Mutating a minibinder against BrxF

Target sequence: MRNLVKGDYSFIRNSLFERLQGKEPGLLLLAGGNDQERSSLMNDVANELNAEVLNLNFVLSKEMKTLSMNERPLRASRFLSELVNSRELLLLDHIEILFEPQLKLLPIQILRKAARTTPIIANWPGSIENEFAIYAQRGHPEFMEVRLDSEIIFKIE

Starting binder sequence: MTEEEREEARIEVILEATKEEFKKRGIPFDPDPSLTTPQAKLAQLLSGPYSKLVRKIVFKVHD

Modelled complex:
Amino acid sequence: MRNLVKGDYSFIRNSLFERLQGKEPGLLLLAGGNDQERSSLMNDVANELNAEVLNLNFVLSKEMKTLSMNERPLRASRFLSELVNSRELLLLDHIEILFEPQLKLLPIQILRKAARTTPIIANWPGSIENEFAIYAQRGHPEFMEVRLDSEIIFKIE
Amino acid sequence: MTEEEREEARIEVILEATKEEFKKRGIPFDPDPSLTTPQAKLAQLLSGPYSKLVRKIVFKVHD
């Protein structure tokens, strides 16, 4: 896979930092290791870039808690667009809420769209197998399997 | 009551509902005692192993 960078924690941290310094638009996924390692790595990189890591489960839940079920899909989509427009760089952690069926989002597609104008690094909660991003298990309401194309994968091993 | 105070009150309702649901399921409700705000406590819960359940409670409290 030509868009896969893999190595230990330090190698991935340094590689991701160098990539994000250029501020080139595009969707990057942080994968592998365990949840704590990926979050720690995100925080390390954010600190060096003097940037904020957004907890998407939290910020999007805050937007949704005052809305009825029918209001949530459009408002979730608008909120994500507003995040992109307000920042030159997005560092997203805890993105599982994007898979919530009630929000009717296509998680990878919405991130790709946002990444056309803004560099985005997202902590990937699922797995990356071959050229596929996979979340949850087949049969589960949140299941997703999407072929990756131009995304760059930073995998901690 | 300010918008900030309303926000905190809503989050406190969510935290109490989460505590009750965890009790029903036998899940320890043990937020980090160093967290001093309702917002930080909710953010921690939404980052943990039961984040999906917590998210469902967030969506349910308004509905």

The target is BrxF, a BREX-3 system P-loop-containing protein from Thermotogae, or possibly one domain of it. The site includes a stretch from target N55 to R72, another from H94 to L103, and E142. The 63-residue binder meets it with three helices and a closing loop. All structures here are predicted, and every change in binding is computed from them rather than measured. Each mutant is made from the best design so far and compared with it.

Does A43E, in the binder's second helix, affect how it binds the target?

Result: It seems to: predicted binding weakens greatly. The alanine rests against target F58, and the mutant has no reliable modelled pose. A longer, charged side chain may be awkward beside that aromatic ring. The starting design stays.

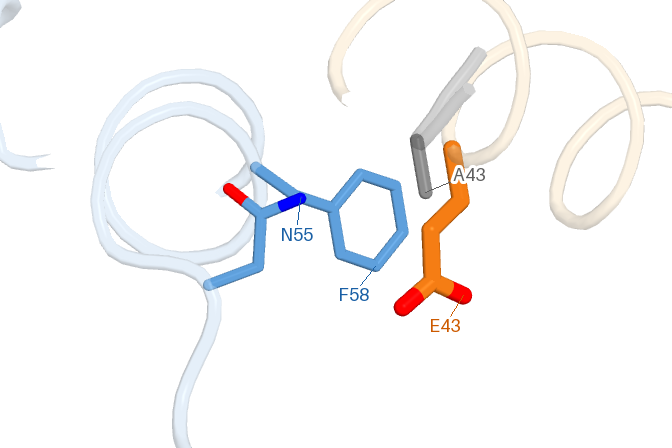
A43E beside target N55 and F58, with the old side chain gray, the new one orange and target residues blue. These views use one predicted model apiece and draw its polar contacts as dashes; the discussion ignores those that don't recur across predictions.

What does Q39Y do to the interaction with the target?

Result: It is predicted to loosen the interaction severely. Binder Q39, also in the second helix, lies against target F58. Two aromatic rings can stack, but no dependable placement emerges for this mutant, so tyrosine may be too bulky or rigid here. Glutamine stays.

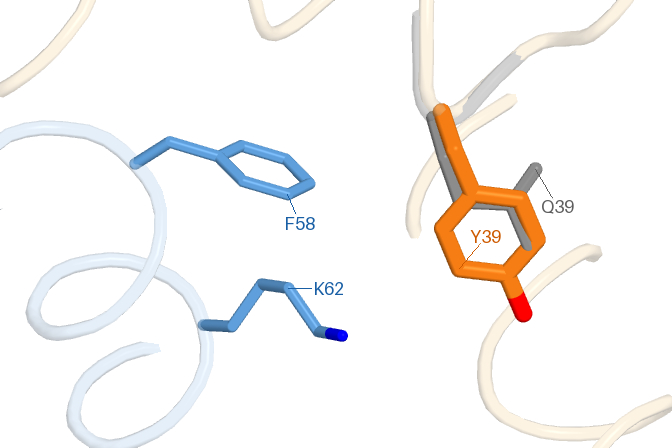
Q39Y laid onto the earlier design's pose, with target F58 and K62.

In which direction does E7Q shift affinity for the target?

Result: Downward; predicted affinity drops sharply. Binder E7, in the first helix, forms salt bridges with target K62 and K65, and without it the docking becomes uncertain. Glutamine has nearly the same shape but no charge, which suggests that the charge matters. Glutamate stays.

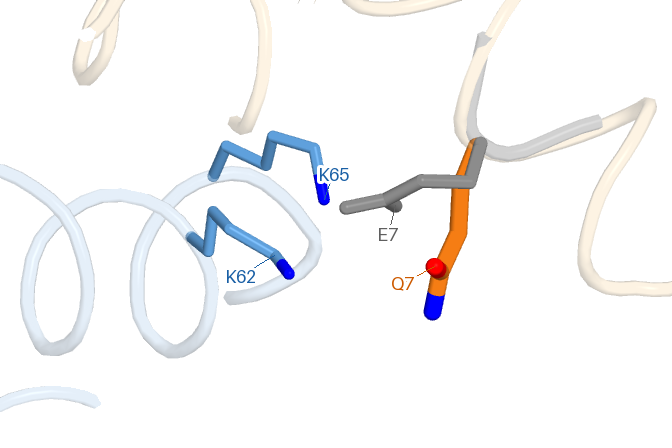
E7Q laid onto the earlier design's pose, with target K62 and K65.

Does F59M, in the binder's third helix, change how it binds?

Result: It appears to: modelled binding is far weaker. Binder F59 nestles among target M64, R72, I97, E100, Q102 and L103, and a backbone hydrogen bond links it to R72. The mutant cannot be placed with confidence. Methionine is hydrophobic too, but its flexible chain probably fills this pocket less well than a flat ring. Phenylalanine stays.

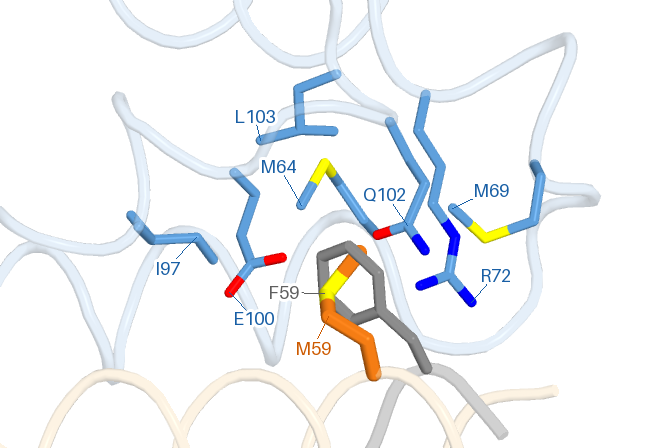
F59M among target M64, M69, R72, I97, E100, Q102 and L103.

What does S51D do to the interaction?

Result: It loosens the predicted interaction greatly. Binder S51, in the third helix, only grazes target N57, so there is little contact to lose, yet the mutant finds no convincing pose. One possible cause is repulsion between the new aspartate and nearby target E96. Serine stays.

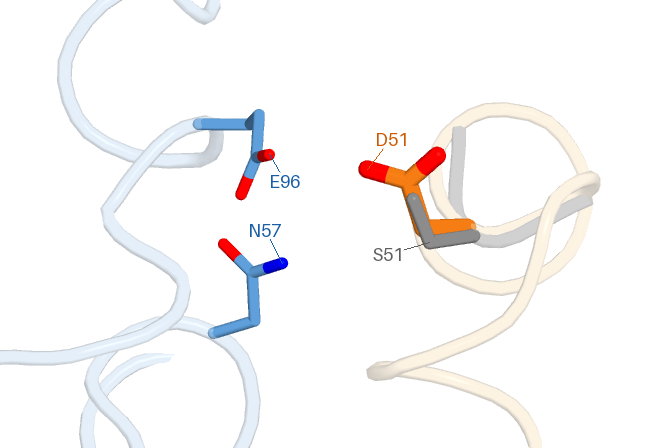
S51D laid onto the earlier design's pose, with target N57 and E96.

Which way does R55V move affinity?

Result: Downward; affinity is expected to fall a long way. Binder R55, in the third helix, leans on target I97 and forms salt bridges with target E100 and E142. Valine cannot make those bridges, but with no trustworthy structure for the mutant, it is unclear whether that is the cause. The mutation is dropped.

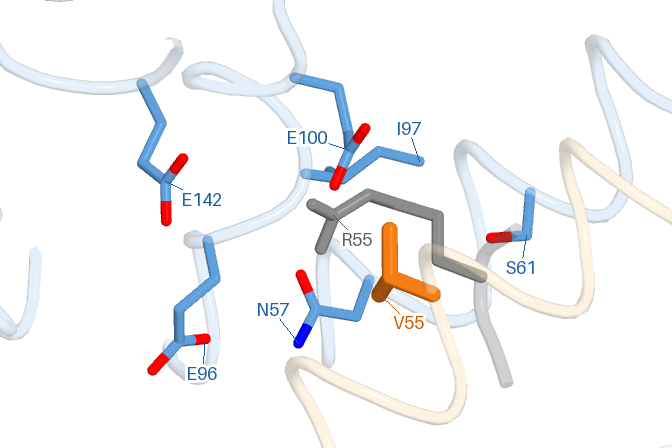
R55V with target N57, S61, E96, I97, E100 and E142.

Does V58T affect how the binder binds?

Result: It seems to: computed binding weakens markedly. Binder V58, in the third helix, sits against target S61 and K65, and the mutant's position on the target is uncertain. Threonine keeps the shape but swaps a methyl group for a hydroxyl, which may be costly to bury and less favorable in a helix. Valine stays.

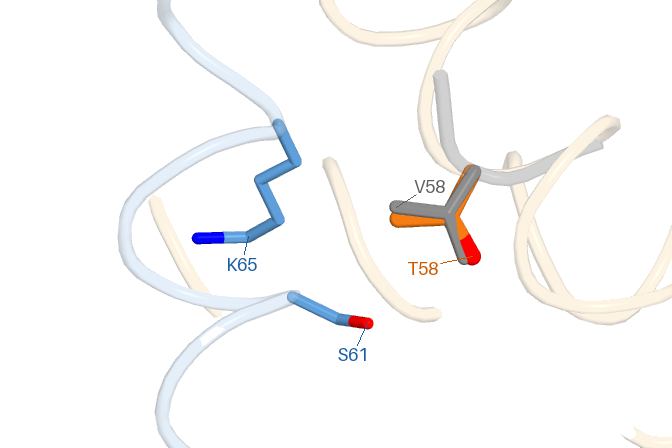
V58T laid onto the earlier design's pose, with target S61 and K65.

What does F59L do to the interaction with the target?

Result: It is predicted to loosen it substantially. No reliable pose remains once the binder's ring leaves the pocket around target M64, I97 and L103. Leucine is smaller and branched, and taken with methionine, it suggests that hydrophobicity alone is not enough here. Phenylalanine stays.

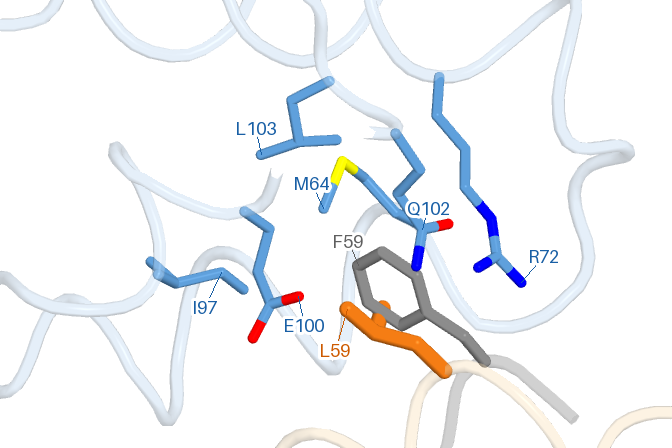
F59L among target M64, R72, I97, E100, Q102 and L103.

In which direction does K52L shift affinity?

Result: Downward; predicted affinity is much lower. Binder K52, in the third helix, hydrogen bonds to target H140 and forms a salt bridge with target E142. Leucine can do neither, which plausibly explains why the mutant has no well-defined docking. Lysine stays.

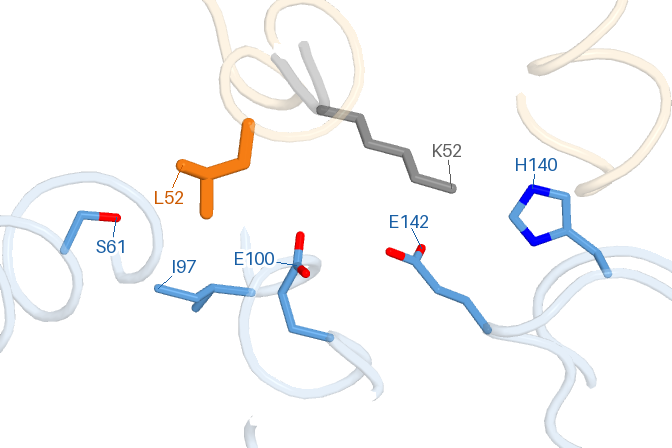
K52L with target S61, I97, E100, H140 and E142.

Does L46K make a difference to binding?

Result: It seems to: modelled binding weakens severely. Binder L46, in the second helix, covers target N57 and F58 and shares a backbone hydrogen bond with N57. The mutant cannot be positioned reliably. Lysine probably trades a snug nonpolar contact for a charge that needs to stay in water. Leucine stays.

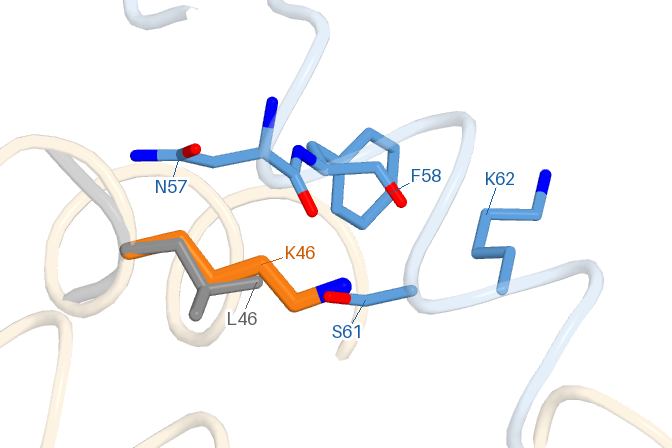
L46K laid onto the earlier design's pose, with target N57, F58, S61 and K62.

What does S47Q do to the interaction?

Result: It loosens the computed interaction greatly. Binder S47, in the second helix, hydrogen bonds to target N55 and touches target H94. Glutamine can also form hydrogen bonds, but the mutant yields no credible pose, perhaps because the longer chain lacks room. The starting design is still the best design so far.

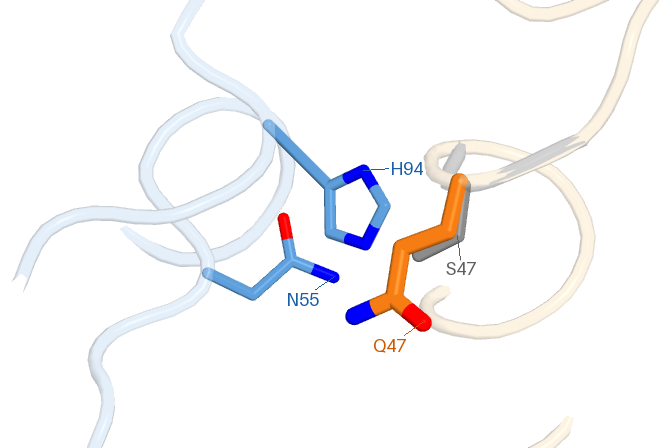
S47Q laid onto the earlier design's pose, with target N55 and H94.

Which way does R55I shift affinity for the target?

Result: Upward; predicted affinity rises sharply. Binder position 55 gives up its salt bridges with target E100 and E142, and the isoleucine settles against target N57, E96 and I97. Binder K56 now pairs with target E100. A compact nonpolar contact, with a neighbor supplying the charge, may suit this patch better than arginine does, although that leaves the earlier valine result unexplained. R55I is carried forward in the best design so far.

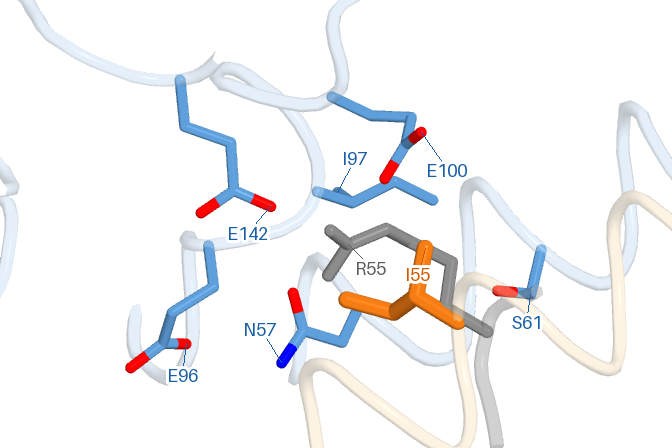
R55I with target N57, S61, E96, I97, E100 and E142.

Does S47A affect how this design binds?

Result: It seems to: predicted binding improves. Alanine keeps the contact with target H94 but loses serine's hydrogen bond to target N55. Elsewhere, binder V58 leaves target S61, binder F59 loses its backbone bond to target R72, and binder R10 comes near the like-charged target K65. These changes do not explain a gain. Alanine may help by stabilizing the helix while staying small. The best design so far is now S47A/R55I.

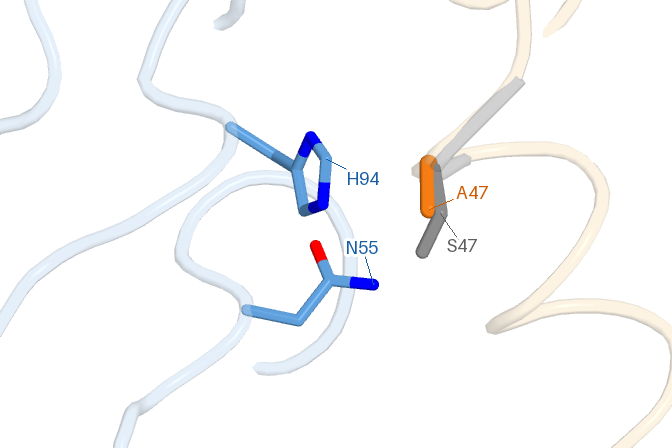
S47A with target N55 and H94.

What does S51K do to the interaction with the target?

Result: Nothing notable; the predicted interaction holds. Binder S51 only brushes target N57 and E96, whereas lysine lies along E96, forms a salt bridge with it and hydrogen bonds to target H94. Binder F59 also gains contact with target K65 and loses it with target E100. Lysine seems to suit this acidic neighborhood better than aspartate did, but its new bonds may only repay the cost of pulling a flexible, charged chain out of water. Serine stays.

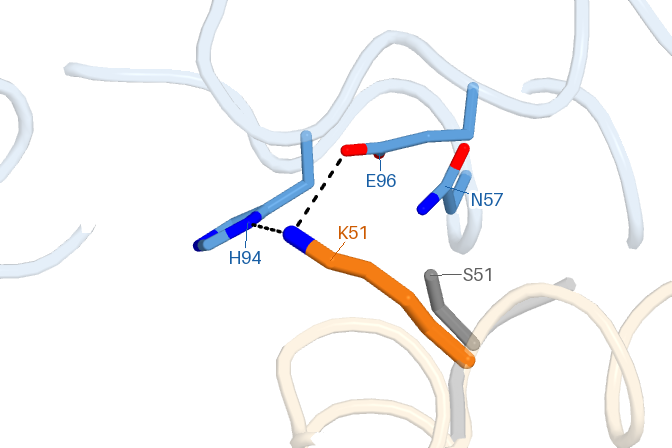
S51K with target N57, H94 and E96.

In which direction does A43E shift affinity when made in S47A/R55I?

Result: Downward; affinity is expected to drop. Glutamate preserves the alanine's backbone hydrogen bond to target N55 and its contact with target F58, and it now presses on N55 as well. Binder E7 also regains a salt bridge with target K62. The added contacts do not account for the loss, but the glutamate has no charged partner and may be costly to shield from water. Alanine stays.

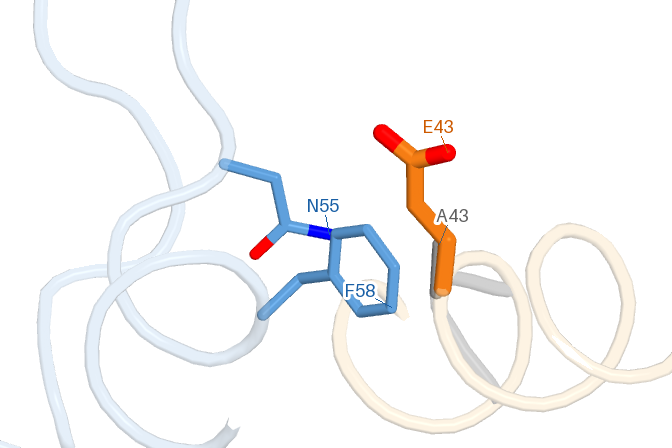
A43E with target N55 and F58.

Does L42M, in the binder's second helix, affect binding?

Result: It doesn't appear to; predicted binding is about the same. Leucine and methionine both rest on target F58, so this contact seems to accept either nonpolar chain. With nothing gained, leucine stays.

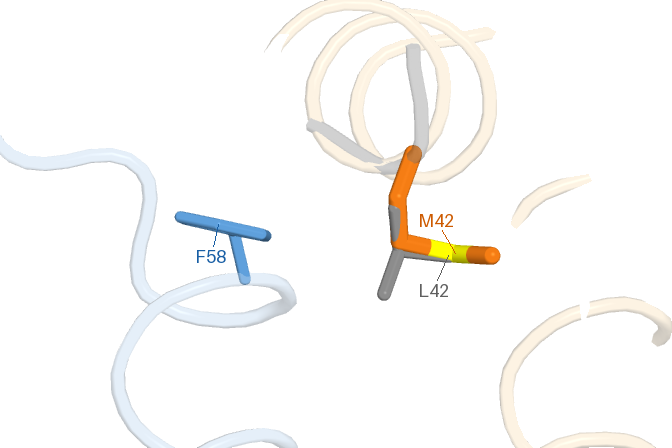
L42M with target F58.

What does F59Y do to the interaction?

Result: It is predicted to loosen the interaction greatly. The binder's ring still touches target M64, R72, I97 and L103, but no longer E100 or Q102. Tyrosine adds only a hydroxyl, which may crowd the pocket or be buried without a partner. Together with methionine and leucine, this points to a pocket closely matched to phenylalanine, which stays.

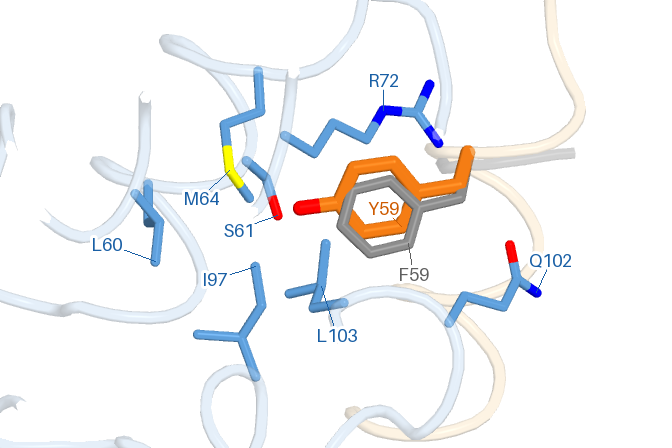
F59Y among target L60, S61, M64, R72, I97, Q102 and L103.

Which way does I55V move affinity?

Result: Neither direction; predicted affinity is about unchanged. Binder I55 touches target N57, E96, I97 and E100, while the shorter valine keeps only I97 and E100, apparently enough here. Valine fared far worse in the starting design, and that mutant differs from this one only in having serine at binder position 47. The contacts do not explain the contrast, which may reflect the background or the uncertainty of the earlier prediction. Isoleucine stays.

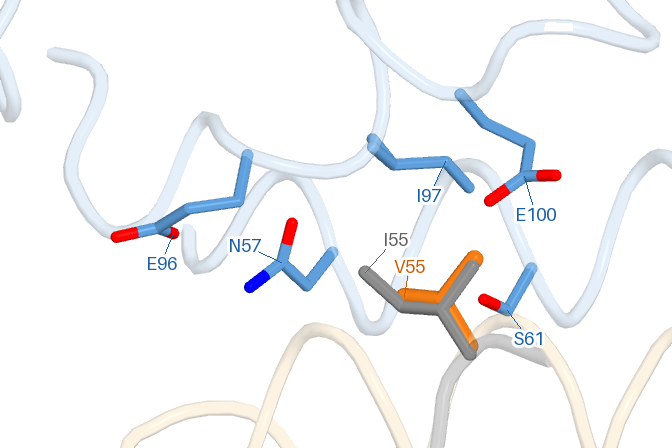
I55V with target N57, S61, E96, I97 and E100.

Does E7Q affect binding when made in S47A/R55I?

Result: It seems to: computed binding weakens sharply. Binder E7 forms a salt bridge with target K65, whereas glutamine makes only glancing contact with target K62 and K65. The same loss in both backgrounds supports a need for negative charge beside these lysines. Glutamate stays.

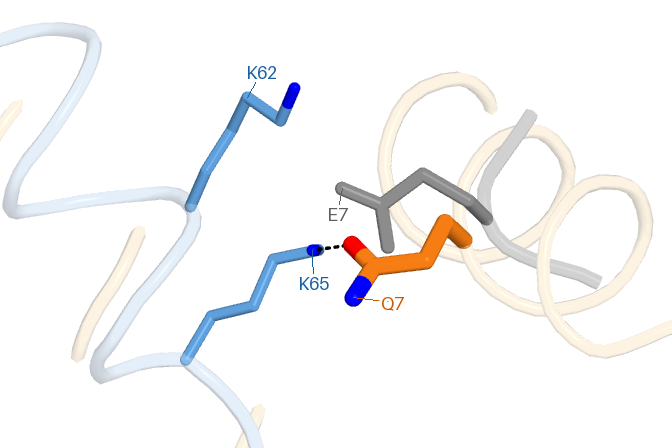
E7Q with target K62 and K65.

The best design overall is S47A/R55I. It has a confidently modelled interface and is predicted to bind far better than the starting design, with the larger step coming from R55I.

Final binder sequence: MTEEEREEARIEVILEATKEEFKKRGIPFDPDPSLTTPQAKLAQLLAGPYSKLVIKIVFKVHD

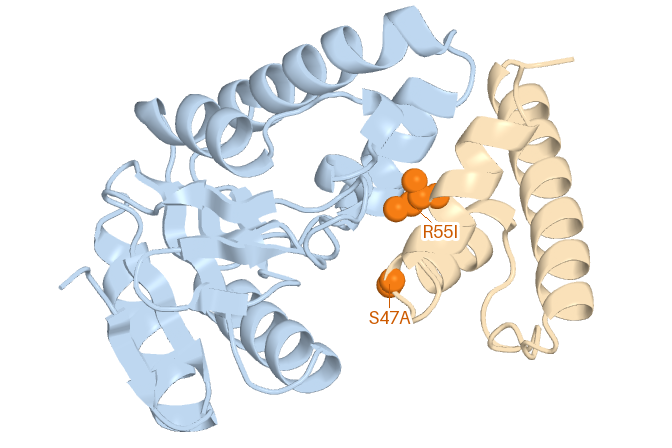
The whole final complex, with the target pale blue, the binder pale orange and the side chains that differ from the start as orange spheres.

The predictions favor a binder that puts phenylalanine at position 59 into the pocket around target M64, I97 and L103; methionine, leucine and tyrosine all do much worse. Beside it, they favor a branched nonpolar residue at binder position 55 against target I97: isoleucine, or valine in the design that has A47. Binder position 58 does better with valine than threonine, although its contacts fade from the final model.

Around target F58, the models prefer leucine at binder position 46, alanine at 43, glutamine over tyrosine at 39, and either leucine or methionine at 42. Binder position 47, against target H94, does best with small, helix-friendly alanine and poorly with glutamine.

Finally, the predictions favor complementary charges: binder E7 facing target K65 and binder K52 facing target E142, with binder K56 pairing with target E100 in the final model, though untested by mutation. They argue against removing the charge at binder position 7 or 52, placing aspartate at 51 near target E96, or bringing a charge against target F58 from position 43 or 46.